# Mutants of a nanobody designed against a bacterial heme-binding protein

The starting design was a 117-residue nanobody (VHH) directed at a heme-binding protein from the Terrabacteria group. All structures and binding outcomes described here were predicted computationally, and none was measured.

Target sequence: MQSGDRSTILLEEAQAVIQAAMEKAREIGQPMNVAVVDNGRDLKAFARMEDAWLGSINIAVDKAFTSASFLMPTQELAEMTQPGQPLYGLETTNEGRVINFAGGIPLMRGEEVAGAVGVSGGTVDQDQEVAEAGAAAF

Starting nanobody: QVQLVESGGGLVQAGGSLRLSCAASGITSRINSMAWYRQDPGKQRALVARIFRSGVTYYDDSVKGRFTISRDNAKNTVHLQMNSLKPEDTAVYYCNARGPLNIDDYWGQGTQVTVSS

A model of the two together, with the target as the first chain:
Amino acid sequence: MQSGDRSTILLEEAQAVIQAAMEKAREIGQPMNVAVVDNGRDLKAFARMEDAWLGSINIAVDKAFTSASFLMPTQELAEMTQPGQPLYGLETTNEGRVINFAGGIPLMRGEEVAGAVGVSGGTVDQDQEVAEAGAAAF
Amino acid sequence: QVQLVESGGGLVQAGGSLRLSCAASGITSRINSMAWYRQDPGKQRALVARIFRSGVTYYDDSVKGRFTISRDNAKNTVHLQMNSLKPEDTAVYYCNARGPLNIDDYWGQGTQVTVSS
């Protein structure tokens, strides 16, 4: 069997990202949903911490989806998608899956996207902090 | 037109430090990220570190803990603090800036960093 796309995130790597994110979430006292997608934007791994908001499950997945799609942290899209800005309306694309606020971060192997992590369940600043802790384990 | 002007390169002893700086001028659109790349003789440019406007950073594994990238969004400047330098850090270092959605891609002229044993 030919080795697959070696640039894409492996399950073991995705699990390490999730564990690091959950450790940070416990440290700051905010239950989170944490999703990792591969470089094709498909879900690779997911964890819902006890008491994490159910409404944030799809948001976490779609933050990861967005970061992998646009090759940038989701918070970079916030200013550009406001009324009057060049990308106003971007969040209606991709079947409504684009998230334009903090908590999604690409996982990079050199210049190649291996996947992305998405975190949701607290304030956008908490989500970003947890996502950054997860990304640091990659 | 956008121009990236690099400074701070030079010759340094192993274990020493350098601070690279890069200023972007002629900005007509938002600079979404700024980065430092290196090029070894006979090789393609490789990412060393990148920083987004939000402050999110990425580092090549070989420089984590030794190099720190930072930026001043108001001045459109990026810095690379290079500590604990090793002979294998010797390379030409290039400043890079990217506009929204990676459509615009700007490069500096490069600055030589040489680390002697």

Residues were numbered sequentially along each chain, without an antibody numbering scheme.

In the starting model, the binder's CDR2 lay across a target loop and the adjoining helix: Phe52 and Val56 met target Pro73, and Ser54 hydrogen-bonded to target Glu76. From CDR1, Arg30 formed salt bridges with the same helix. CDR3 placed Pro100 against target Met80 and Leu101 against target Phe70 and Leu87. Binder Tyr58 reached a target strand, while framework Tyr37 and CDR3 Arg98 engaged target Glu111. Each mutant was made from, and compared with, the best design so far, termed the parent sequence.

## 1. p.Phe52Arg + p.Val56Leu + p.Pro100Thr

In the parent sequence, binder Phe52 rested on target Met72, Pro73 and Glu76, Val56 on Pro73, and Pro100 on Met80. In the computational screen, the combination was predicted to weaken binding greatly. The mutant could not be placed reliably on the target. Putting charged and polar groups at two largely nonpolar contacts may have been responsible, but the three mutations were not separated.

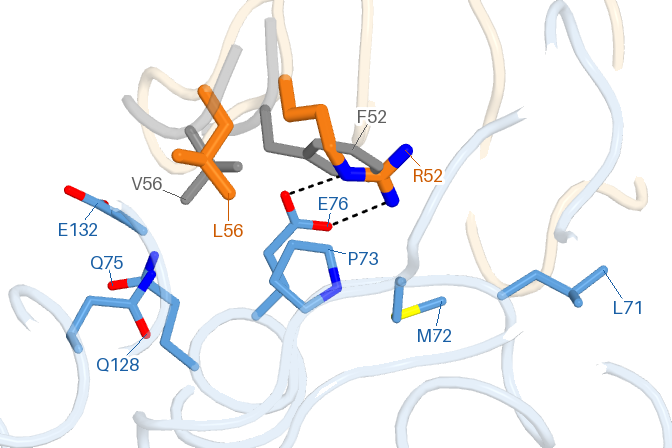
Binder p.Phe52Arg and p.Val56Leu near target Met72, Pro73 and Glu76, with old side chains in gray, new ones in orange and target residues in blue. The close-ups each come from a single predicted structure, whose polar contacts are dashed; only those that persist from model to model count as bonds in the text.

## 2. p.Phe52Val

This mutation replaced only the CDR2 ring that covered target Met72, Pro73 and Glu76. Introducing it sharply decreased predicted affinity, and no dependable complex emerged. Valine is hydrophobic but short and branched, so it probably could not supply the broad face that phenylalanine presented to the target proline.

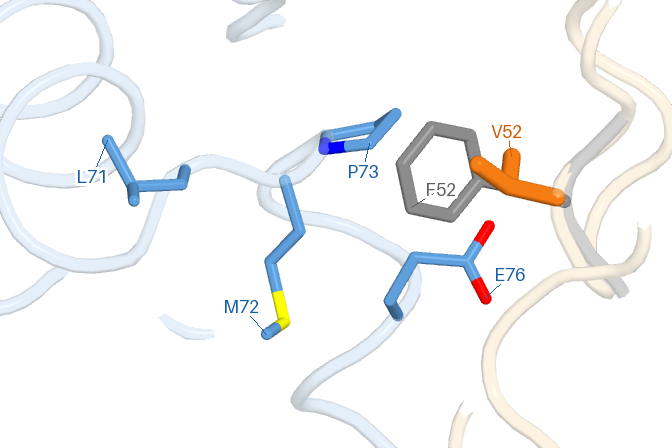
Binder p.Phe52Val, laid onto the parent pose, beside target Met72, Pro73 and Glu76.

## 3. p.Arg30Leu + p.Ser54Asn + p.Val56Ile

Binder Arg30 had paired with target Glu76 and Glu79 and touched Met80. Ser54 had contacted target Gln75 and hydrogen-bonded to Glu76, and Val56 had met Pro73. The mutant was annotated as strongly affinity-reducing in the prediction, and its placement was uncertain. Leucine cannot form salt bridges, although either CDR2 mutation could also have contributed.

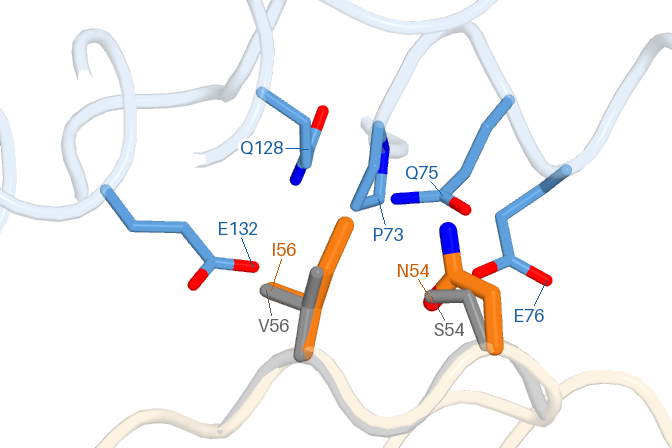
Binder p.Val56Ile and p.Ser54Asn, superimposed on the parent pose, near target Pro73, Gln75 and Glu76.

## 4. p.Asn32Val + p.Phe52His + p.Arg53Lys

Binder Asn32 (CDR1) had only grazed target Met72, Glu76 and Met80, and Arg53 (CDR2) had only grazed Glu76 and Glu79, whereas Phe52 was well seated at Pro73. The computed effect on binding was a large reduction, with no trustworthy binding mode. The smaller, more polar histidine ring was a plausible cause, though it was not tested alone.

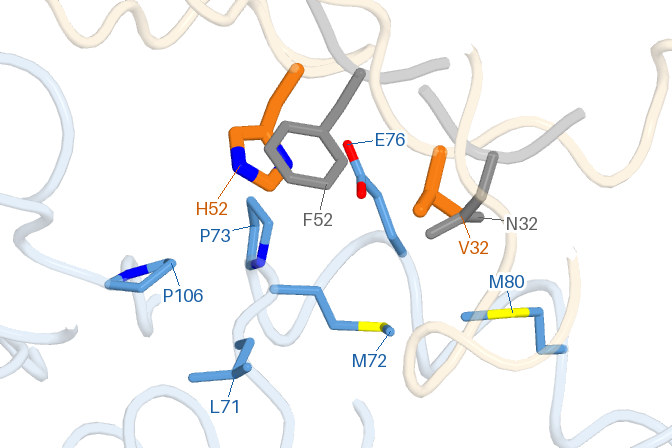
Binder p.Phe52His and p.Asn32Val with target Met72, Pro73, Glu76 and Met80.

## 5. p.Arg30Ile + p.Phe52Asn + p.Ser54Asn

All three original binder residues had contacted target Glu76: Arg30 by a salt bridge, Phe52 by packing and Ser54 by hydrogen bonds. The screen predicted much weaker binding and gave no convincing arrangement of the chains. Losing both a positive charge and an aromatic face around this glutamate may have been too costly, but no single mutation could be blamed.

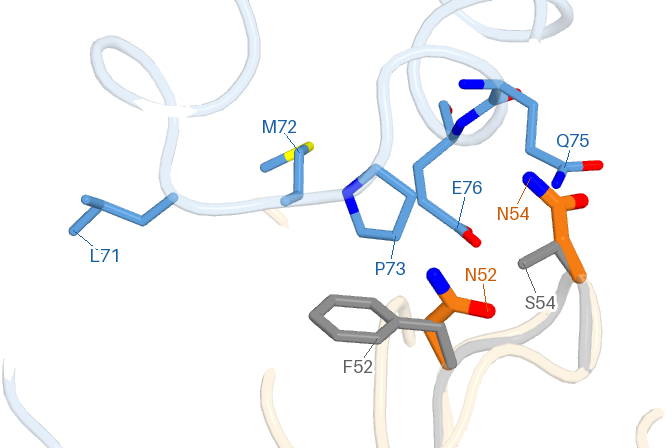
Binder p.Phe52Asn and p.Ser54Asn, overlaid on the parent pose, near target Pro73, Gln75 and Glu76.

## 6. p.Phe52Tyr

Here a hydroxyl was added to the binder ring that lay against target Met72, Pro73 and Glu76. Introducing it decreased predicted affinity substantially. The modelled complex was unreliable, so no contacts explained the result. One possibility was that the hydroxyl pointed into a spot with no room or hydrogen-bonding partner for it.

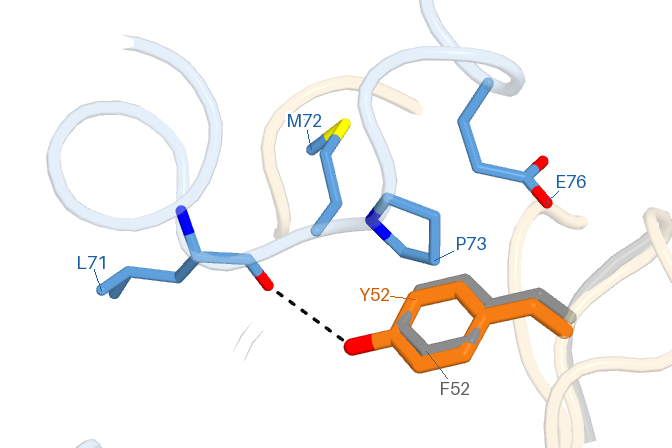
Binder p.Phe52Tyr beside target Leu71, Met72, Pro73 and Glu76.

## 7. p.Arg30Glu + p.Asn32Trp + p.Phe52Leu

Binder Arg30 had bridged to target Glu76 and Glu79, Asn32 had brushed the same helix, and Phe52 had covered Pro73. The computed annotation was strongly affinity-reducing, and no credible complex was obtained. Charge reversal beside two target glutamates would be expected to cause repulsion, but added bulk at position 32 and loss of the ring at 52 were also candidates.

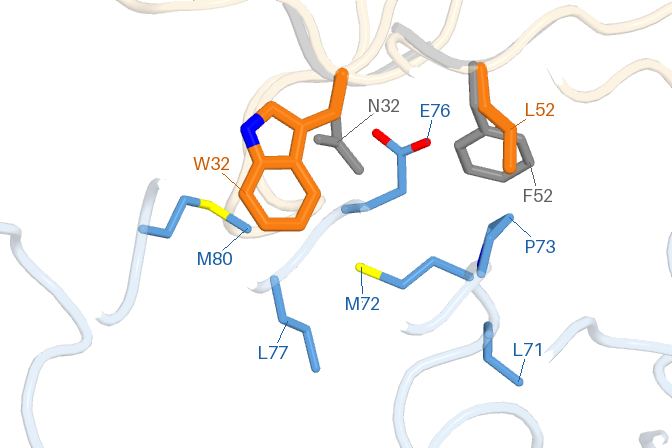
Binder p.Phe52Leu and p.Asn32Trp, placed on the parent pose, near target Met72, Pro73, Glu76 and Met80.

## 8. p.Tyr58Arg

Binder Tyr58, in CDR2, had hydrogen-bonded to the backbone of target Pro106 and leaned on Met108. Judged against the parent sequence, the predicted effect was a large reduction in binding, and the docking was uncertain. Arginine can donate hydrogen bonds, but its flexible, charged side chain probably substituted poorly for a rigid ring against this nonpolar strand.

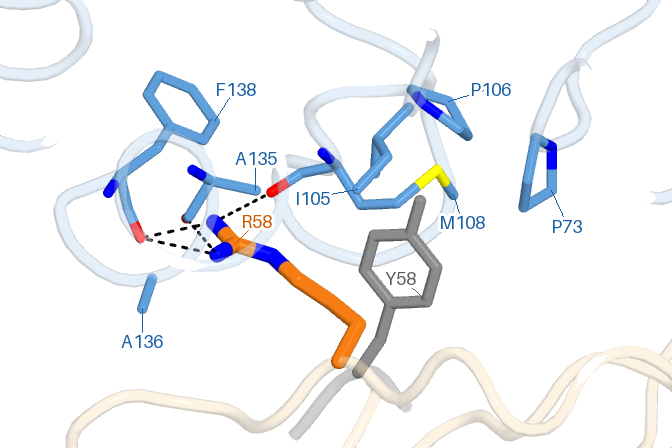
Binder p.Tyr58Arg near target Ile105, Pro106 and Met108.

## 9. p.Phe52Asp

Aspartate replaced the binder phenylalanine that had contacted target Met72, Pro73 and Glu76. In the screen, this was predicted to weaken binding severely, and no well-defined complex resulted. The mutation removed the nonpolar surface and probably brought a negative charge close to target Glu76.

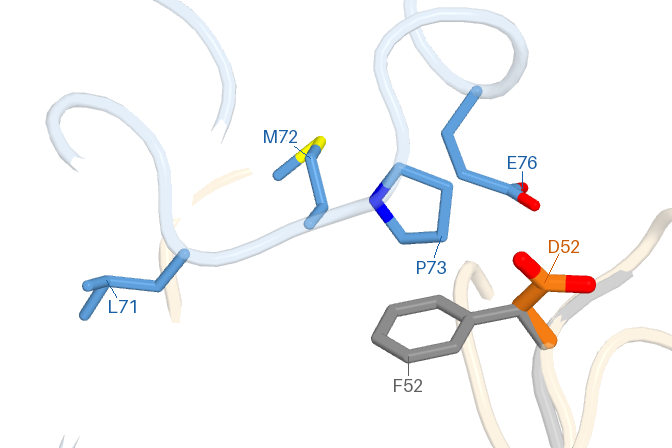
Binder p.Phe52Asp, laid onto the parent pose, beside target Met72, Pro73 and Glu76.

## 10. p.Phe52Trp

This mutation exchanged the binder's phenyl ring, seated on target Met72, Pro73 and Glu76, for an indole. Introducing it increased predicted affinity, and the mutant became the parent sequence. Trp52 kept the contacts with Pro73 and Glu76 but not with Met72, so the gain did not come from additional partners. A broader aromatic face, without tyrosine's projecting hydroxyl, may have fitted the proline better.

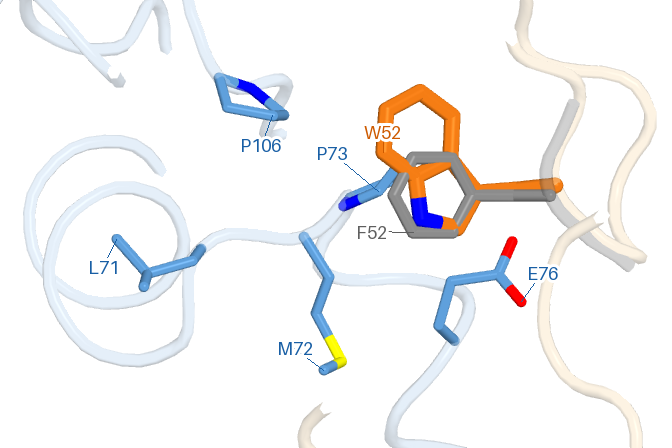
Binder p.Phe52Trp with target Met72, Pro73, Glu76 and Pro106.

## 11. p.Val56Tyr

In the Trp52 background, binder Val56 touched only target Pro73. Its replacement was annotated as affinity-enhancing in the prediction and was carried forward. Tyr56 retained Pro73 and also reached target Ile105 on the strand and Glu132 on another helix. Elsewhere, binder Trp52 gained contact with target Met108, and Ser54 a hydrogen bond to Gln75. The longer aromatic side chain apparently spanned surface that valine could not reach.

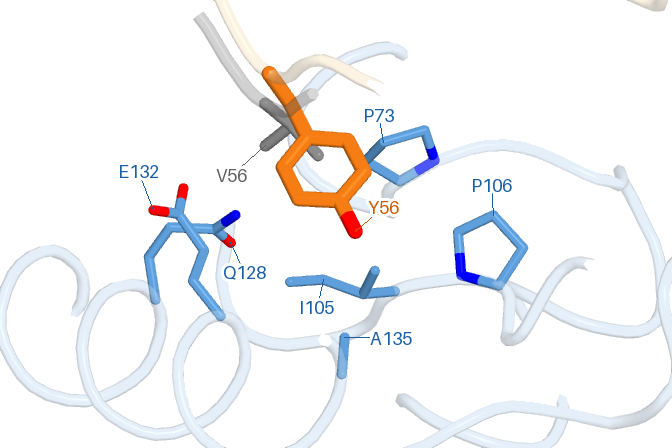
Binder p.Val56Tyr among target Pro73, Ile105 and Glu132.

## 12. p.Ser54Gly + p.Pro100Leu

Binder Ser54 had hydrogen-bonded to target Gln75 and Glu76, and Pro100 had rested on Met80. The computed effect on binding was an improvement, and both mutations entered the parent sequence. Gly54 kept only the backbone hydrogen bond to Glu76, while Leu100 touched target Pro86 as well as Met80. Leucine may have extended the hydrophobic contact, and glycine may have eased the CDR2 turn against the helix, but their contributions were not separated.

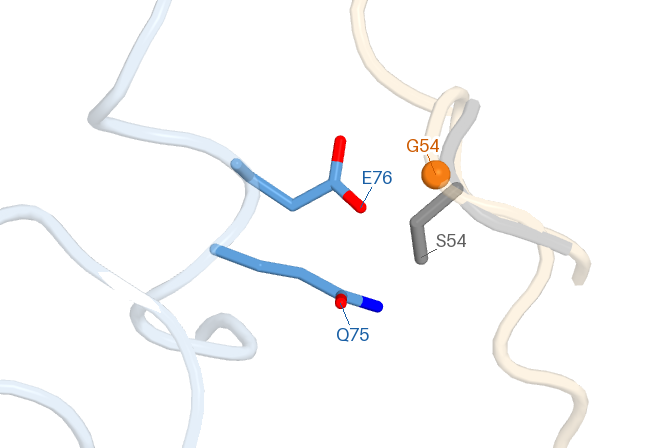
Binder p.Ser54Gly beside target Gln75 and Glu76.

## 13. p.Leu101Trp

Binder Leu101, in CDR3, lay against target Phe70 and Leu87. The screen predicted that tryptophan would leave binding essentially unchanged, so the parent sequence was retained. Trp101 met the same two residues, while binder Leu100 lost its contact with target Met80. The larger ring seemed to be accommodated, with any benefit perhaps offset by disturbance of its neighbor.

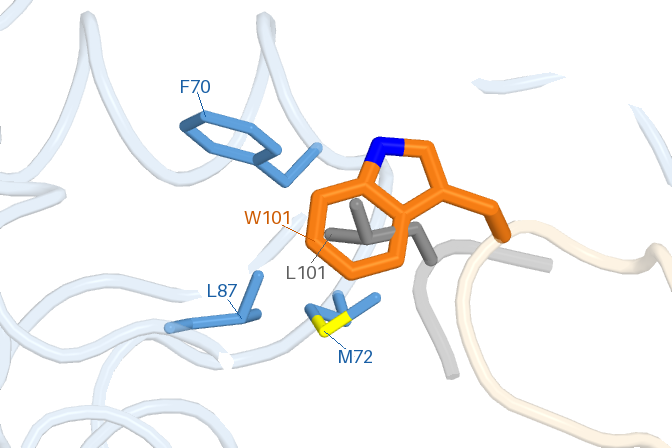
Binder p.Leu101Trp near target Phe70, Met72 and Leu87.

## 14. p.Leu101Trp + p.Asn102Pro + p.Ile103Pro

Binder Leu101 contacted target Phe70 and Leu87, Asn102 only skimmed Phe70 and Leu71, and Ile103 had no persistent partner. Introducing the three CDR3 mutations increased predicted affinity, and all were carried forward. Trp101 now reached target Leu90 in addition to Phe70 and Leu87, and binder Leu100 gained contact with Glu76. Neither proline touched the target consistently. Because tryptophan alone had been neutral, one or both prolines probably helped by restricting the loop to a shape that presented the indole well.

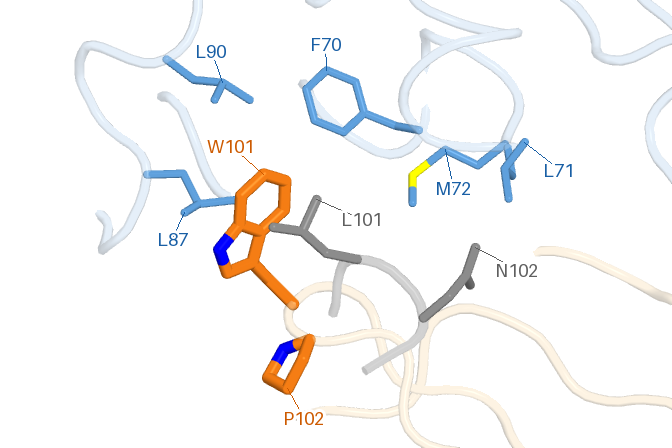
Binder p.Leu101Trp and p.Asn102Pro with target Phe70, Leu87 and Leu90.

## 15. p.Gly54Asn

Binder Gly54 engaged target Glu76 through a backbone hydrogen bond. The computed annotation for asparagine was strongly affinity-reducing, and glycine was retained. Asn54 kept that bond, hydrogen-bonded to target Gln75 and pressed against both residues, but binder Arg53 lost its own backbone hydrogen bond to Glu76. A side chain larger than glycine's hydrogen or that of serine may have displaced the turn, outweighing the added contacts.

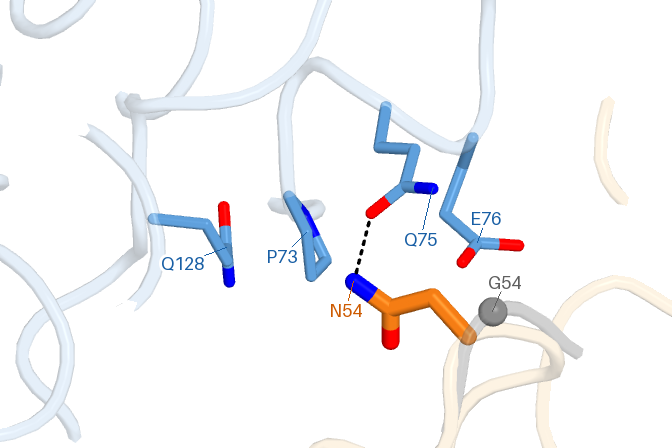
Binder p.Gly54Asn near target Pro73, Gln75 and Glu76.

## The best design overall

Mutant 14 was the best design, with a confidently modelled interface and far stronger predicted binding than the start. It carried p.Phe52Trp + p.Ser54Gly + p.Val56Tyr + p.Pro100Leu + p.Leu101Trp + p.Asn102Pro + p.Ile103Pro.

Final nanobody: QVQLVESGGGLVQAGGSLRLSCAASGITSRINSMAWYRQDPGKQRALVARIWRGGYTYYDDSVKGRFTISRDNAKNTVHLQMNSLKPEDTAVYYCNARGLWPPDDYWGQGTQVTVSS

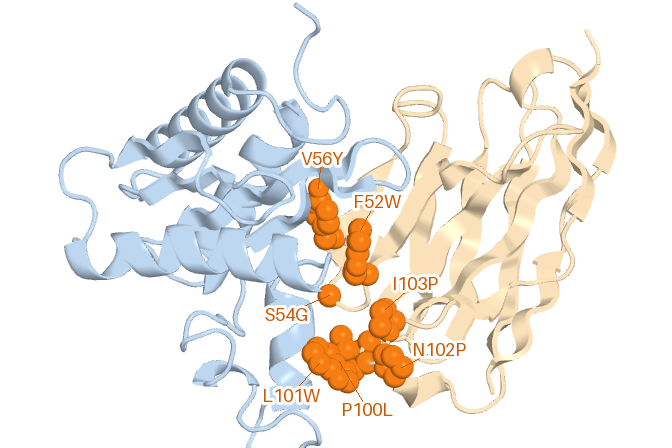
The whole final complex, with the target in pale blue, the binder in pale orange and side chains that differ from the start as orange spheres.

## What the predictions favored at this target

The predictions favored aromatic CDR2 side chains across the target's loop and strand. Binder Trp52 covered target Pro73, Glu76 and Met108, Tyr56 spanned Pro73, Ile105 and Glu132, and Tyr58 met Met108 and the backbone of Gly110. Position 54 was best kept small, with the backbones of binder Arg53 and Gly54 hydrogen-bonding to target Glu76.

In CDR3, the models favored large hydrophobic residues followed by prolines: Leu100 against target Met72, Glu76 and Met80, and Trp101 against Phe70, Leu87 and Leu90. Framework Tyr37 kept its hydrogen bond to target Glu111 but was never varied.

The predictions argued against valine, aspartate or even tyrosine at binder position 52, asparagine at 54 and arginine at 58. Arginine, histidine, asparagine and leucine at 52 also fared poorly, though only in combinations. The same caveat applied to replacements of binder Arg30, whose salt bridges were not among the final contacts.